The target was a 3'-5' exonuclease domain-containing protein from Salvia, possibly a single domain of it.

Target sequence: MTTTIFHIPCDSRVVRTTVTSVPSVARGWVHCIHRCGAYRRGRLVAGLGVQWVSGQAATLQLCVGSRCLIFQLHHADHCPDVLRGFLLDSNVILVALWDRGVAGMLMNSPHALQVGWLVDVRMAAHQLRGCDRGATMGQLAEEILGIHGMTKDEAVGCSDWEDEELTWEQVQYACHDVLLAYLMALELRFWPE

Starting nanobody, numbered sequentially rather than by an antibody scheme: QVQLVESGGGLVQAGGSLRLSCAASGRTFDIIAMAWFRRAPGKEREFVAAINWSSGRTYYTDSVKGRFTISRDHAKNTVSLQMNSLRPEDTAVYYCAADEEGGDPLLDSFSWGQGTRVTVSA

The predicted pose of the binder on its target:
């Protein structure tokens, strides 16, 4: 069981991305988020993503601001209670680009993870800005954020997410997914005030 | 807070080499990683390379892979960027950056140097 910190660039931003299967590291990550001002003011937006192998969730990704967690569910002995609570926290809006089946996959995983408030950013973009329902991540990033060149590499998406050591390409893929969902949600501001 | 000072910039012909250096001072024991970014005229700052401070794991943007090498010296608290096979499109101001433990997740966590100019002539 290992922990690795990556610095993943996206456009002009760099995201400190913690890849870990160690429950205490994931717990520490959530405690850090709990100390941020947006959370203490009662409303936090967090990007959410999951990578699968053979229909089973292998990794859970969370992104807040310039911080990303990639928790390796497949390799973790357990999910810490504070992370379970974060996913259910009514003060946290979880946002995903592709939420079809994510809640079900997390519930049916060995950790039986429940999510509380989850919003599909693609559907919000369609409803609020008229974006194409079939728009790709790259198209939405361009239309909503003005960020160019954000394409998903299908070979990386179909790679082995159960590997103990994720590659740079895998970490970048997973981090970009949740970062862009996070940034789009902040731009769209689709939640009640 | 850490202070960063870059050096080693200059004018070089295409195909040439330069070595950039960045010295960290102040509260250096909290450094998690150091990185190089660059800003070409009229463009936004872009990532070039990073090195994890404890593990030595390195990352590079695609356009510099195989040409640039990032390295660290723990004793001197420095990071270096060896730039080989330079091209005119590498012309930019190069910035050293450090990621430190702590800080607000919602803010840019990097400390930044002043930059050093690299000009690659055709």
């Amino acid at each position: 069981m290992t922990t690795t910190i990556f610095h993943i660039p996206c456009d002009s931003r760099v995201v400190r991305t913690t890849v870990t299967s160690v429950p205490s590291v994931a717990r520490g990550w959530v405690h850090c988020i709990h100390r941020c001002g947006a959370y203490r003011r009662g409303r936090l937006v967090a990007g959410l993503g999951v990578q699968w192998v053979s229909g089973q969730a292998a990794t859970l990704q969370l992104c807040v601001g310039s911080r990303c967690l990639i928790f390796q569910l497949h390799h973790a002995d357990h999910c810490p209670d504070v992370l379970r609570g974060f996913l259910l926290d009514s003060n946290v809006i979880l946002v995903a680009l592709w939420d079809r089946g994510v809640a079900g996959m997390l519930m049916n995983s060995p950790h039986a993870l429940q999510v509380g408030w989850l919003v599909d950013v693609r559907m919000a973009a369609h409803q609020l800005r008229g974006c194409d329902r079939g728009a790709t991540m790259g198209q939405l990033a361009e239309e909503i954020l003005g960020i160019h060149g954000m394409t998903k590499d299908e070979a990386v998406g179909c790679s082995d997410w159960e590997d103990e050591e994720l590659t740079w390409e895998q970490v970048q893929y997973a981090c970009h997914d949740v970062l862009l969902a996070y940034l789009m949600a902040l731009e769209l501001r689709f939640w009640p005030e | 807070q850490v202070q960063l000072v870059e050096s080693g910039g200059g004018l070089v012909q295409a195909g040439g080499s330069l070595r950039l250096s960045c010295a960290a001072s102040g509260r250096t024991f909290d450094i998690i990683a150091m990185a190089w970014f660059r800003r070409a005229p009229g463009k936004e700052r872009e990532f070039v390379a990073a090195i994890n401070w404890s593990s030595g794991r390195t990352y590079y943007t695609d356009s510099v892979k195989g040409r640039f090498t990032i390295s660290r010296d723990h004793a001197k608290n420095t990071v270096s960027l060896q730039m080989n096979s330079l091209r005119p499109e590498d012309t930019a101001v190069y910035y050293c950056a450090a990621d430190e433990e702590g800080g607000d997740p919602l803010l840019d966590s990097f400390s930044w140097g002043q930059g050093t100019r690299v000009t690659v002539s055709a």

All structures and outcomes described here were predicted by a model, and none was measured in an experiment.

The first candidate combined N52->I, Y59->I, G102->S and S109->D in the nanobody. In CDR2, N52 grazed target I5, while Y59 hydrogen-bonded to that residue's backbone and lay against target F6 and W168. In CDR3, the G102 backbone bonded to target R67, and S109 brushed target R16, S66 and R67. Predicted binding was greatly reduced. No reliable pose emerged, and the loss could not be assigned to any one replacement.

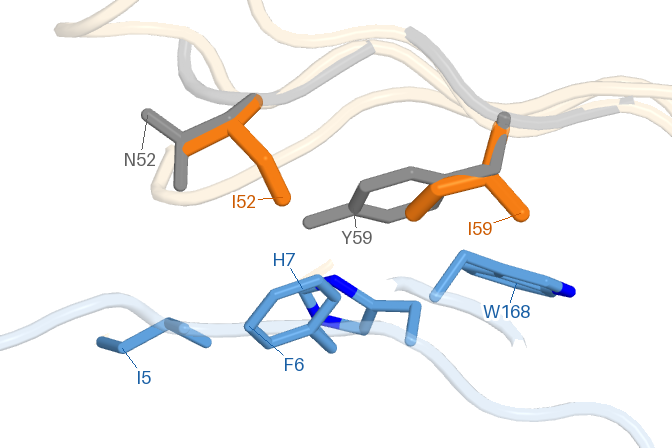
Y59->I and N52->I on the earlier pose, with old side chains gray, new ones orange, and target I5, F6, H7 and W168 blue. Throughout, dashed lines are the polar contacts of just the one model drawn; the discussion ignores those that don't recur across predictions.

Next came A33->N, D99->Y, E100->W and P105->L. A33, in CDR1, rested on target H7, and D99, in CDR3, hydrogen-bonded to that histidine and formed a salt bridge with target R16. The backbones of E100 and P105 bonded to target R16 and S66 respectively, and the proline also touched target I33, C36 and R67. This candidate ranked far worse. It could not be placed with confidence, plausibly because it removed a charge pair while adding considerable bulk.

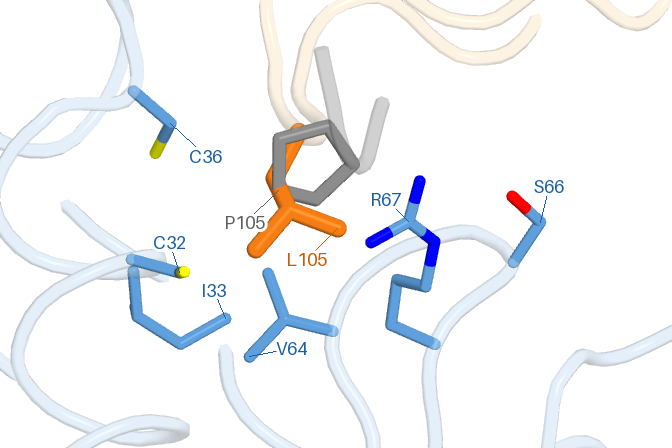
P105->L among target C32, I33, C36, V64, S66 and R67.

S54->K changed a CDR2 serine with no lasting target contact. Predicted binding was essentially unchanged, and the starting design remained the incumbent. The lysine found no steady partner either, suggesting a position outside the working interface.

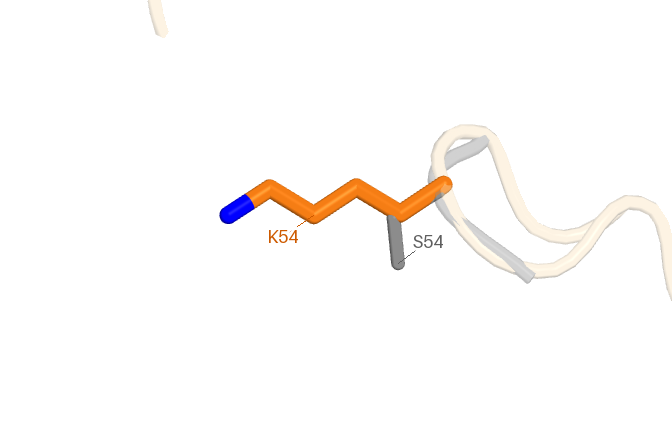
S54->K, with no target residue near enough to show.

A33->Y put an aromatic ring in place of the methyl group resting on target H7. Computed binding went down sharply. No dependable pose remained, probably because the space beside the histidine could not hold a tyrosine.

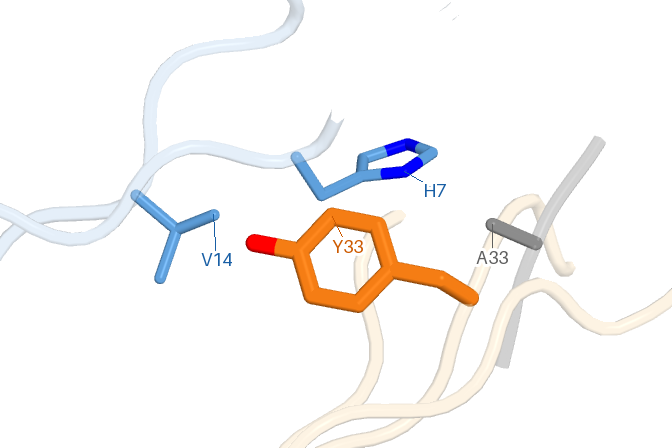
A33->Y beside target H7 and V14.

R57->I and L106->T were tried together. R57, in CDR2, lay against target T4 and F6, while L106, in CDR3, skimmed target C36, A38, V64, G65 and Y182. The pair ranked better and became the incumbent. I57 made no steady contact, and T106 kept the same light ones. Elsewhere, binder I32 reached target R16, the binder G103 backbone bonded to target R67, and binder D104 met target C36, although a contact with target I33 and a bond to target S66 disappeared. A resettling of CDR3 may have helped, but neither replacement was tested alone.

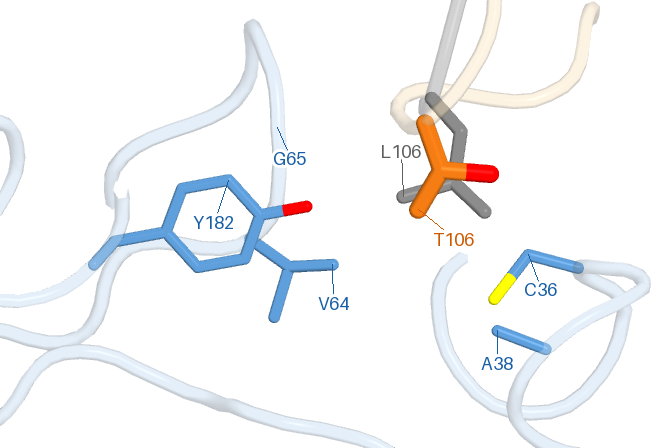
L106->T near target C36, A38, V64, G65 and Y182.

Y59->P removed the tyrosine that still leaned on target F6 and W168. Predicted binding was greatly improved, and the proline was carried forward. It retained the contact with target W168, while binder I57 now reached target F6. The contacts alone hardly explained so large a gain. Perhaps the compact, rigid ring let this edge of CDR2 sit more comfortably against the target's aromatic patch.

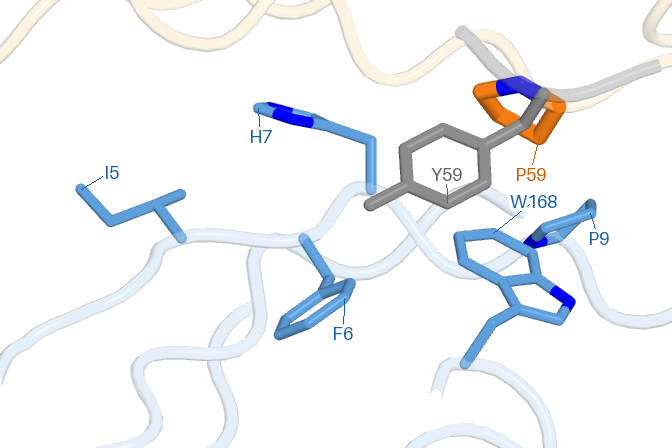
Y59->P with target I5, F6, H7, P9 and W168.

The next candidate carried S54->K, E100->R, L107->G and S109->Y. S54 still had no partner, the E100 backbone bonded to target R16, and L107 and S109 only brushed target S66. Computed binding went up, making this the incumbent. In a shifted pose, Y109 hydrogen-bonded to the backbone of target V14 and R16 and lay against target R16, S66 and R67. The G107 backbone bonded to target R67, R100 merely grazed target R16, and K54 remained free. In the framework, E46 and F47 gained contacts with target S12, and F47 also with target R13, while a few CDR contacts lapsed. Tyrosine seemed the likeliest contributor, since its ring can lie along arginine side chains while its hydroxyl binds backbone, but this candidate did not isolate it.

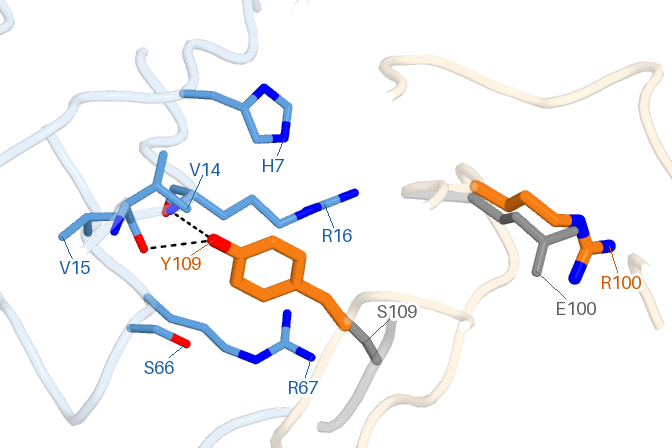
S109->Y and E100->R near target V14, R16, S66 and R67, with the old binder laid onto the new pose.

A33->L, P59->Y, R100->Q and Y109->S followed. A33 touched target H7, P59 sat against target P9 and W168, R100 grazed target R16, and Y109 linked the target's V14 and R16 to its S66 and R67. The set was predicted to impair binding severely. The pose moved: L33 still touched target H7, Y59 met target H7 and W168, and the Q100 backbone bonded to target R16. S109 made only a hydrogen bond to target S66, and framework contacts with target S12 were lost. Undoing the proline and tyrosine was a plausible cause, as was crowding at position 33.

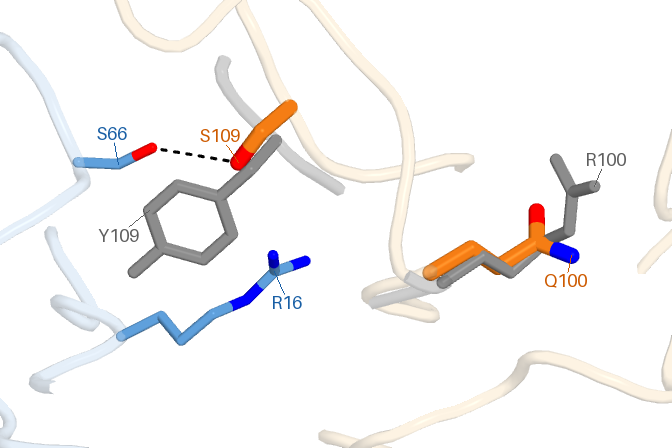
Y109->S and R100->Q by target R16 and S66, with the old binder superposed on the new pose.

Another candidate joined I32->L, I57->L, D99->L and Y109->W. I32 and I57 touched target I5 and W168 respectively, D99 held target H7 and R16, and Y109 bonded to the backbone of target V14 and R16. It ranked far below the incumbent, with no trustworthy pose. Leucine at 99 lacked the carboxylate and tryptophan at 109 the hydroxyl, so lost polar contacts probably mattered.

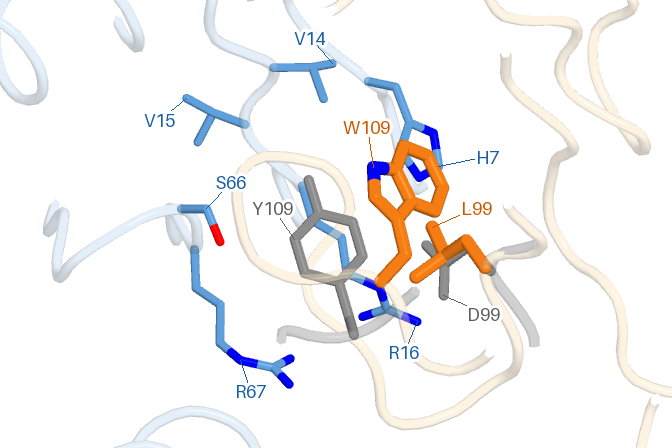
Y109->W and D99->L on the earlier pose, near target H7, V14, R16, S66 and R67.

I32->L was also combined with D99->N, R100->Y and P105->S. I32 rested on target I5, D99 engaged target H7 and R16, R100 lightly touched the same arginine, and P105 now lay against target R35. Computed binding went down steeply. The complex was too uncertain to read, though neutralizing position 99 was a reasonable suspect.

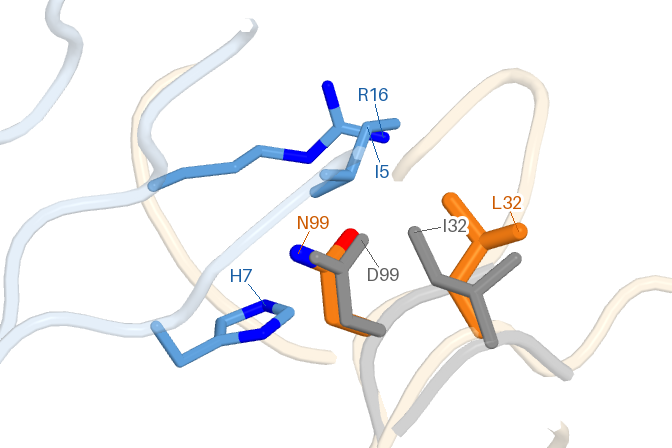
D99->N and I32->L on the earlier pose, with target I5, H7 and R16.

N52->D and Y109->S altered two residues that bonded to target backbone, the asparagine at target I5 and the tyrosine at target V14 and R16. Predicted binding was much reduced. In the altered pose, D52 only brushed target I5 and H7, S109 bonded to target S66, and framework contacts with target S12 again fell away. Serine was probably too short to do the tyrosine's job, and aspartate lacked asparagine's hydrogen-bond donor, so either could have contributed.

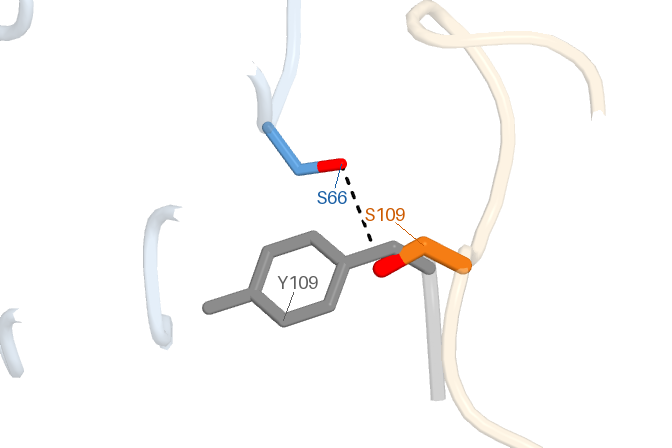
Y109->S beside target S66, with the old binder laid onto the new pose.

Then came I32->V, D99->G, G107->K and Y109->F. The original residues contacted, in order, target I5, target H7 and R16, target R67, and the target patch around V14, R16 and S66. The candidate ranked much worse and gave no convincing pose. Phenylalanine kept the ring without its hydroxyl, but with the aspartate also gone, the hydroxyl's own worth could not be judged.

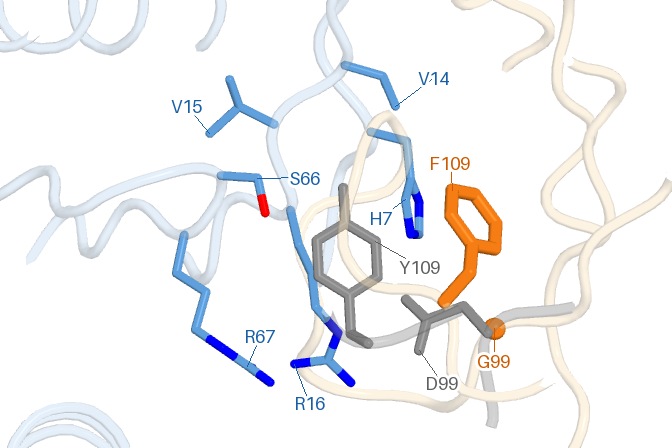
Y109->F and D99->G on the earlier pose, among target H7, V14, R16, S66 and R67.

I57->R, D99->R, D104->G and F110->M made up the next set. I57 touched target W168, D99 paired with target H7 and R16, the D104 backbone bonded to target R67, and F110, in CDR3, covered target V14. These replacements were predicted to impair binding greatly. The binder had no well-defined placement, and an arginine facing target R16 may have turned attraction into repulsion.

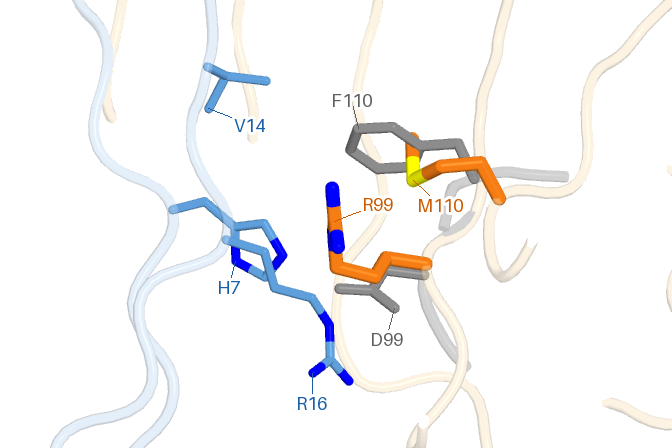
D99->R and F110->M on the earlier pose, with target H7, V14 and R16.

F110->A, on its own, removed the ring lying on target V14. Computed binding went down a long way. The alanine made no steady contact, and binder D99 lost its close packing against target H7 and R16. New contacts elsewhere in CDR3 did not compensate, which suggested that the phenylalanine both buried the valine and supported the neighbouring polar site.

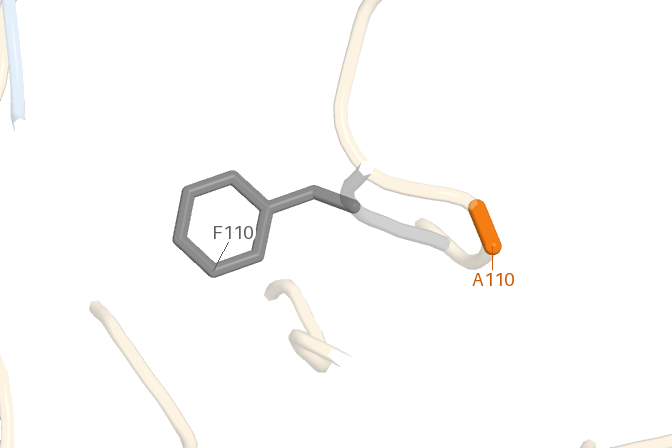
F110->A, with the old binder laid onto the new pose and no target residue close enough to draw.

D99->N alone exchanged the carboxylate facing target H7 and R16 for an amide of nearly the same size. It ranked far worse, and no reliable pose survived. With shape almost preserved, this was the clearest sign that the site depended on the aspartate's negative charge and its ability to accept hydrogen bonds.

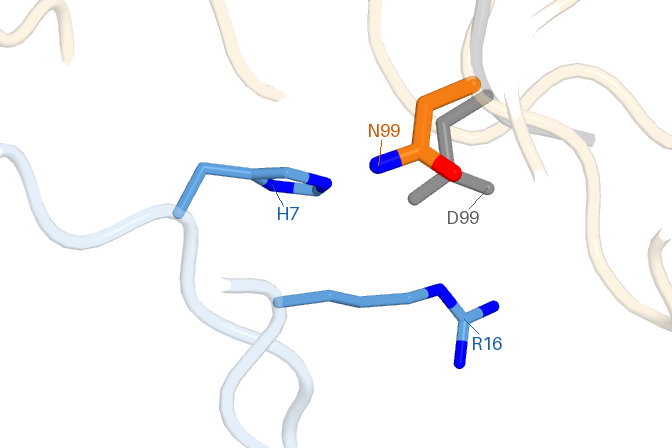
D99->N on the earlier pose, facing target H7 and R16.

A further candidate combined P59->Y, D99->T, E101->W and Y109->E. P59 contacted target P9 and W168, while the others gathered around target R16, D99 through its salt bridge, E101 only lightly, and Y109 through packing and a backbone bond. Predicted binding was heavily reduced. No contacts could be trusted, but losing the aspartate, proline and tyrosine together offered a likely explanation.

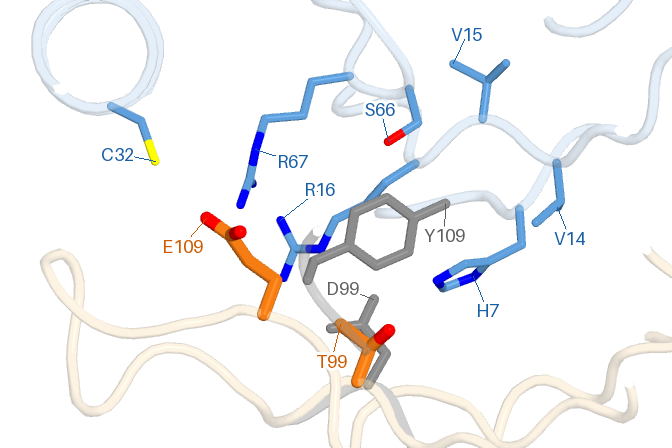
Y109->E and D99->T on the earlier pose, near target H7, V14, R16, S66 and R67.

T106->I and Y109->V changed a threonine that skimmed target R35, C36 and G37 and the tyrosine spanning target V14, R16, S66 and R67. The pair ranked far worse than the incumbent. I106 made only glancing contacts around target C36, V109 scarcely reached target S66 and R67, and framework contacts with target S12 and R13 were lost. A short hydrophobic side chain apparently could not replace the tyrosine's reach and hydrogen bonding, although I106 may have shared the blame.

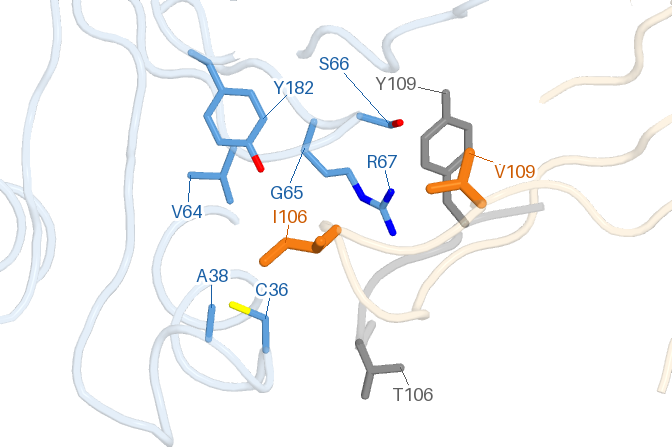
Y109->V and T106->I with target C36, A38, V64, G65, S66, R67 and Y182.

The best design overall was the seventh candidate, which carried S54->K, R57->I, Y59->P, E100->R, L106->T, L107->G and S109->Y. It ranked far better than the start, and its interface was predicted with confidence.

Final sequence: QVQLVESGGGLVQAGGSLRLSCAASGRTFDIIAMAWFRRAPGKEREFVAAINWKSGITPYTDSVKGRFTISRDHAKNTVSLQMNSLRPEDTAVYYCAADREGGDPTGDYFSWGQGTRVTVSA

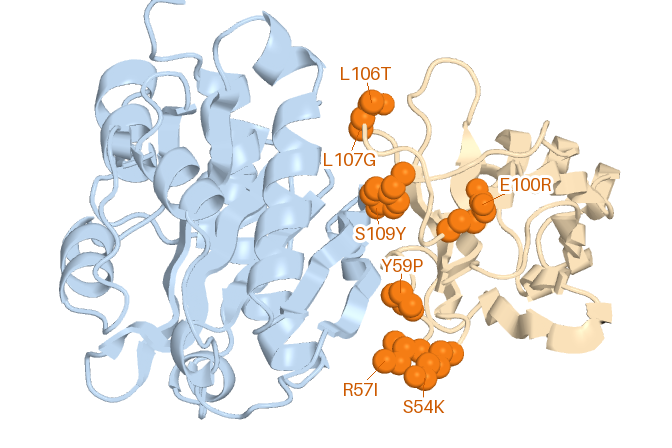
The whole final complex, with the target pale blue, the binder pale orange, and side chains that differ from the start as orange spheres.

The predictions favored a binder that gripped the target strands bearing H7, V14 and R16. The firmest evidence, from single replacements, supported an aspartate at binder position 99 for target H7 and R16, a large hydrophobic side chain such as F110 over target V14, a small residue at 33 beside target H7, and proline over tyrosine at 59 against target W168. Tyrosine at 109 was also favored, apparently for both its ring and its bonds to target backbone, though it was only ever changed alongside other residues. Binder I32 and N52 at target I5, framework F37 and F47 at target V14, and CDR3 backbone bonds to target R67 completed the modelled interface, while position 54 seemed to matter little. The predictions argued against neutralizing D99, trimming F110 or Y109, and forcing a bulky ring into position 33.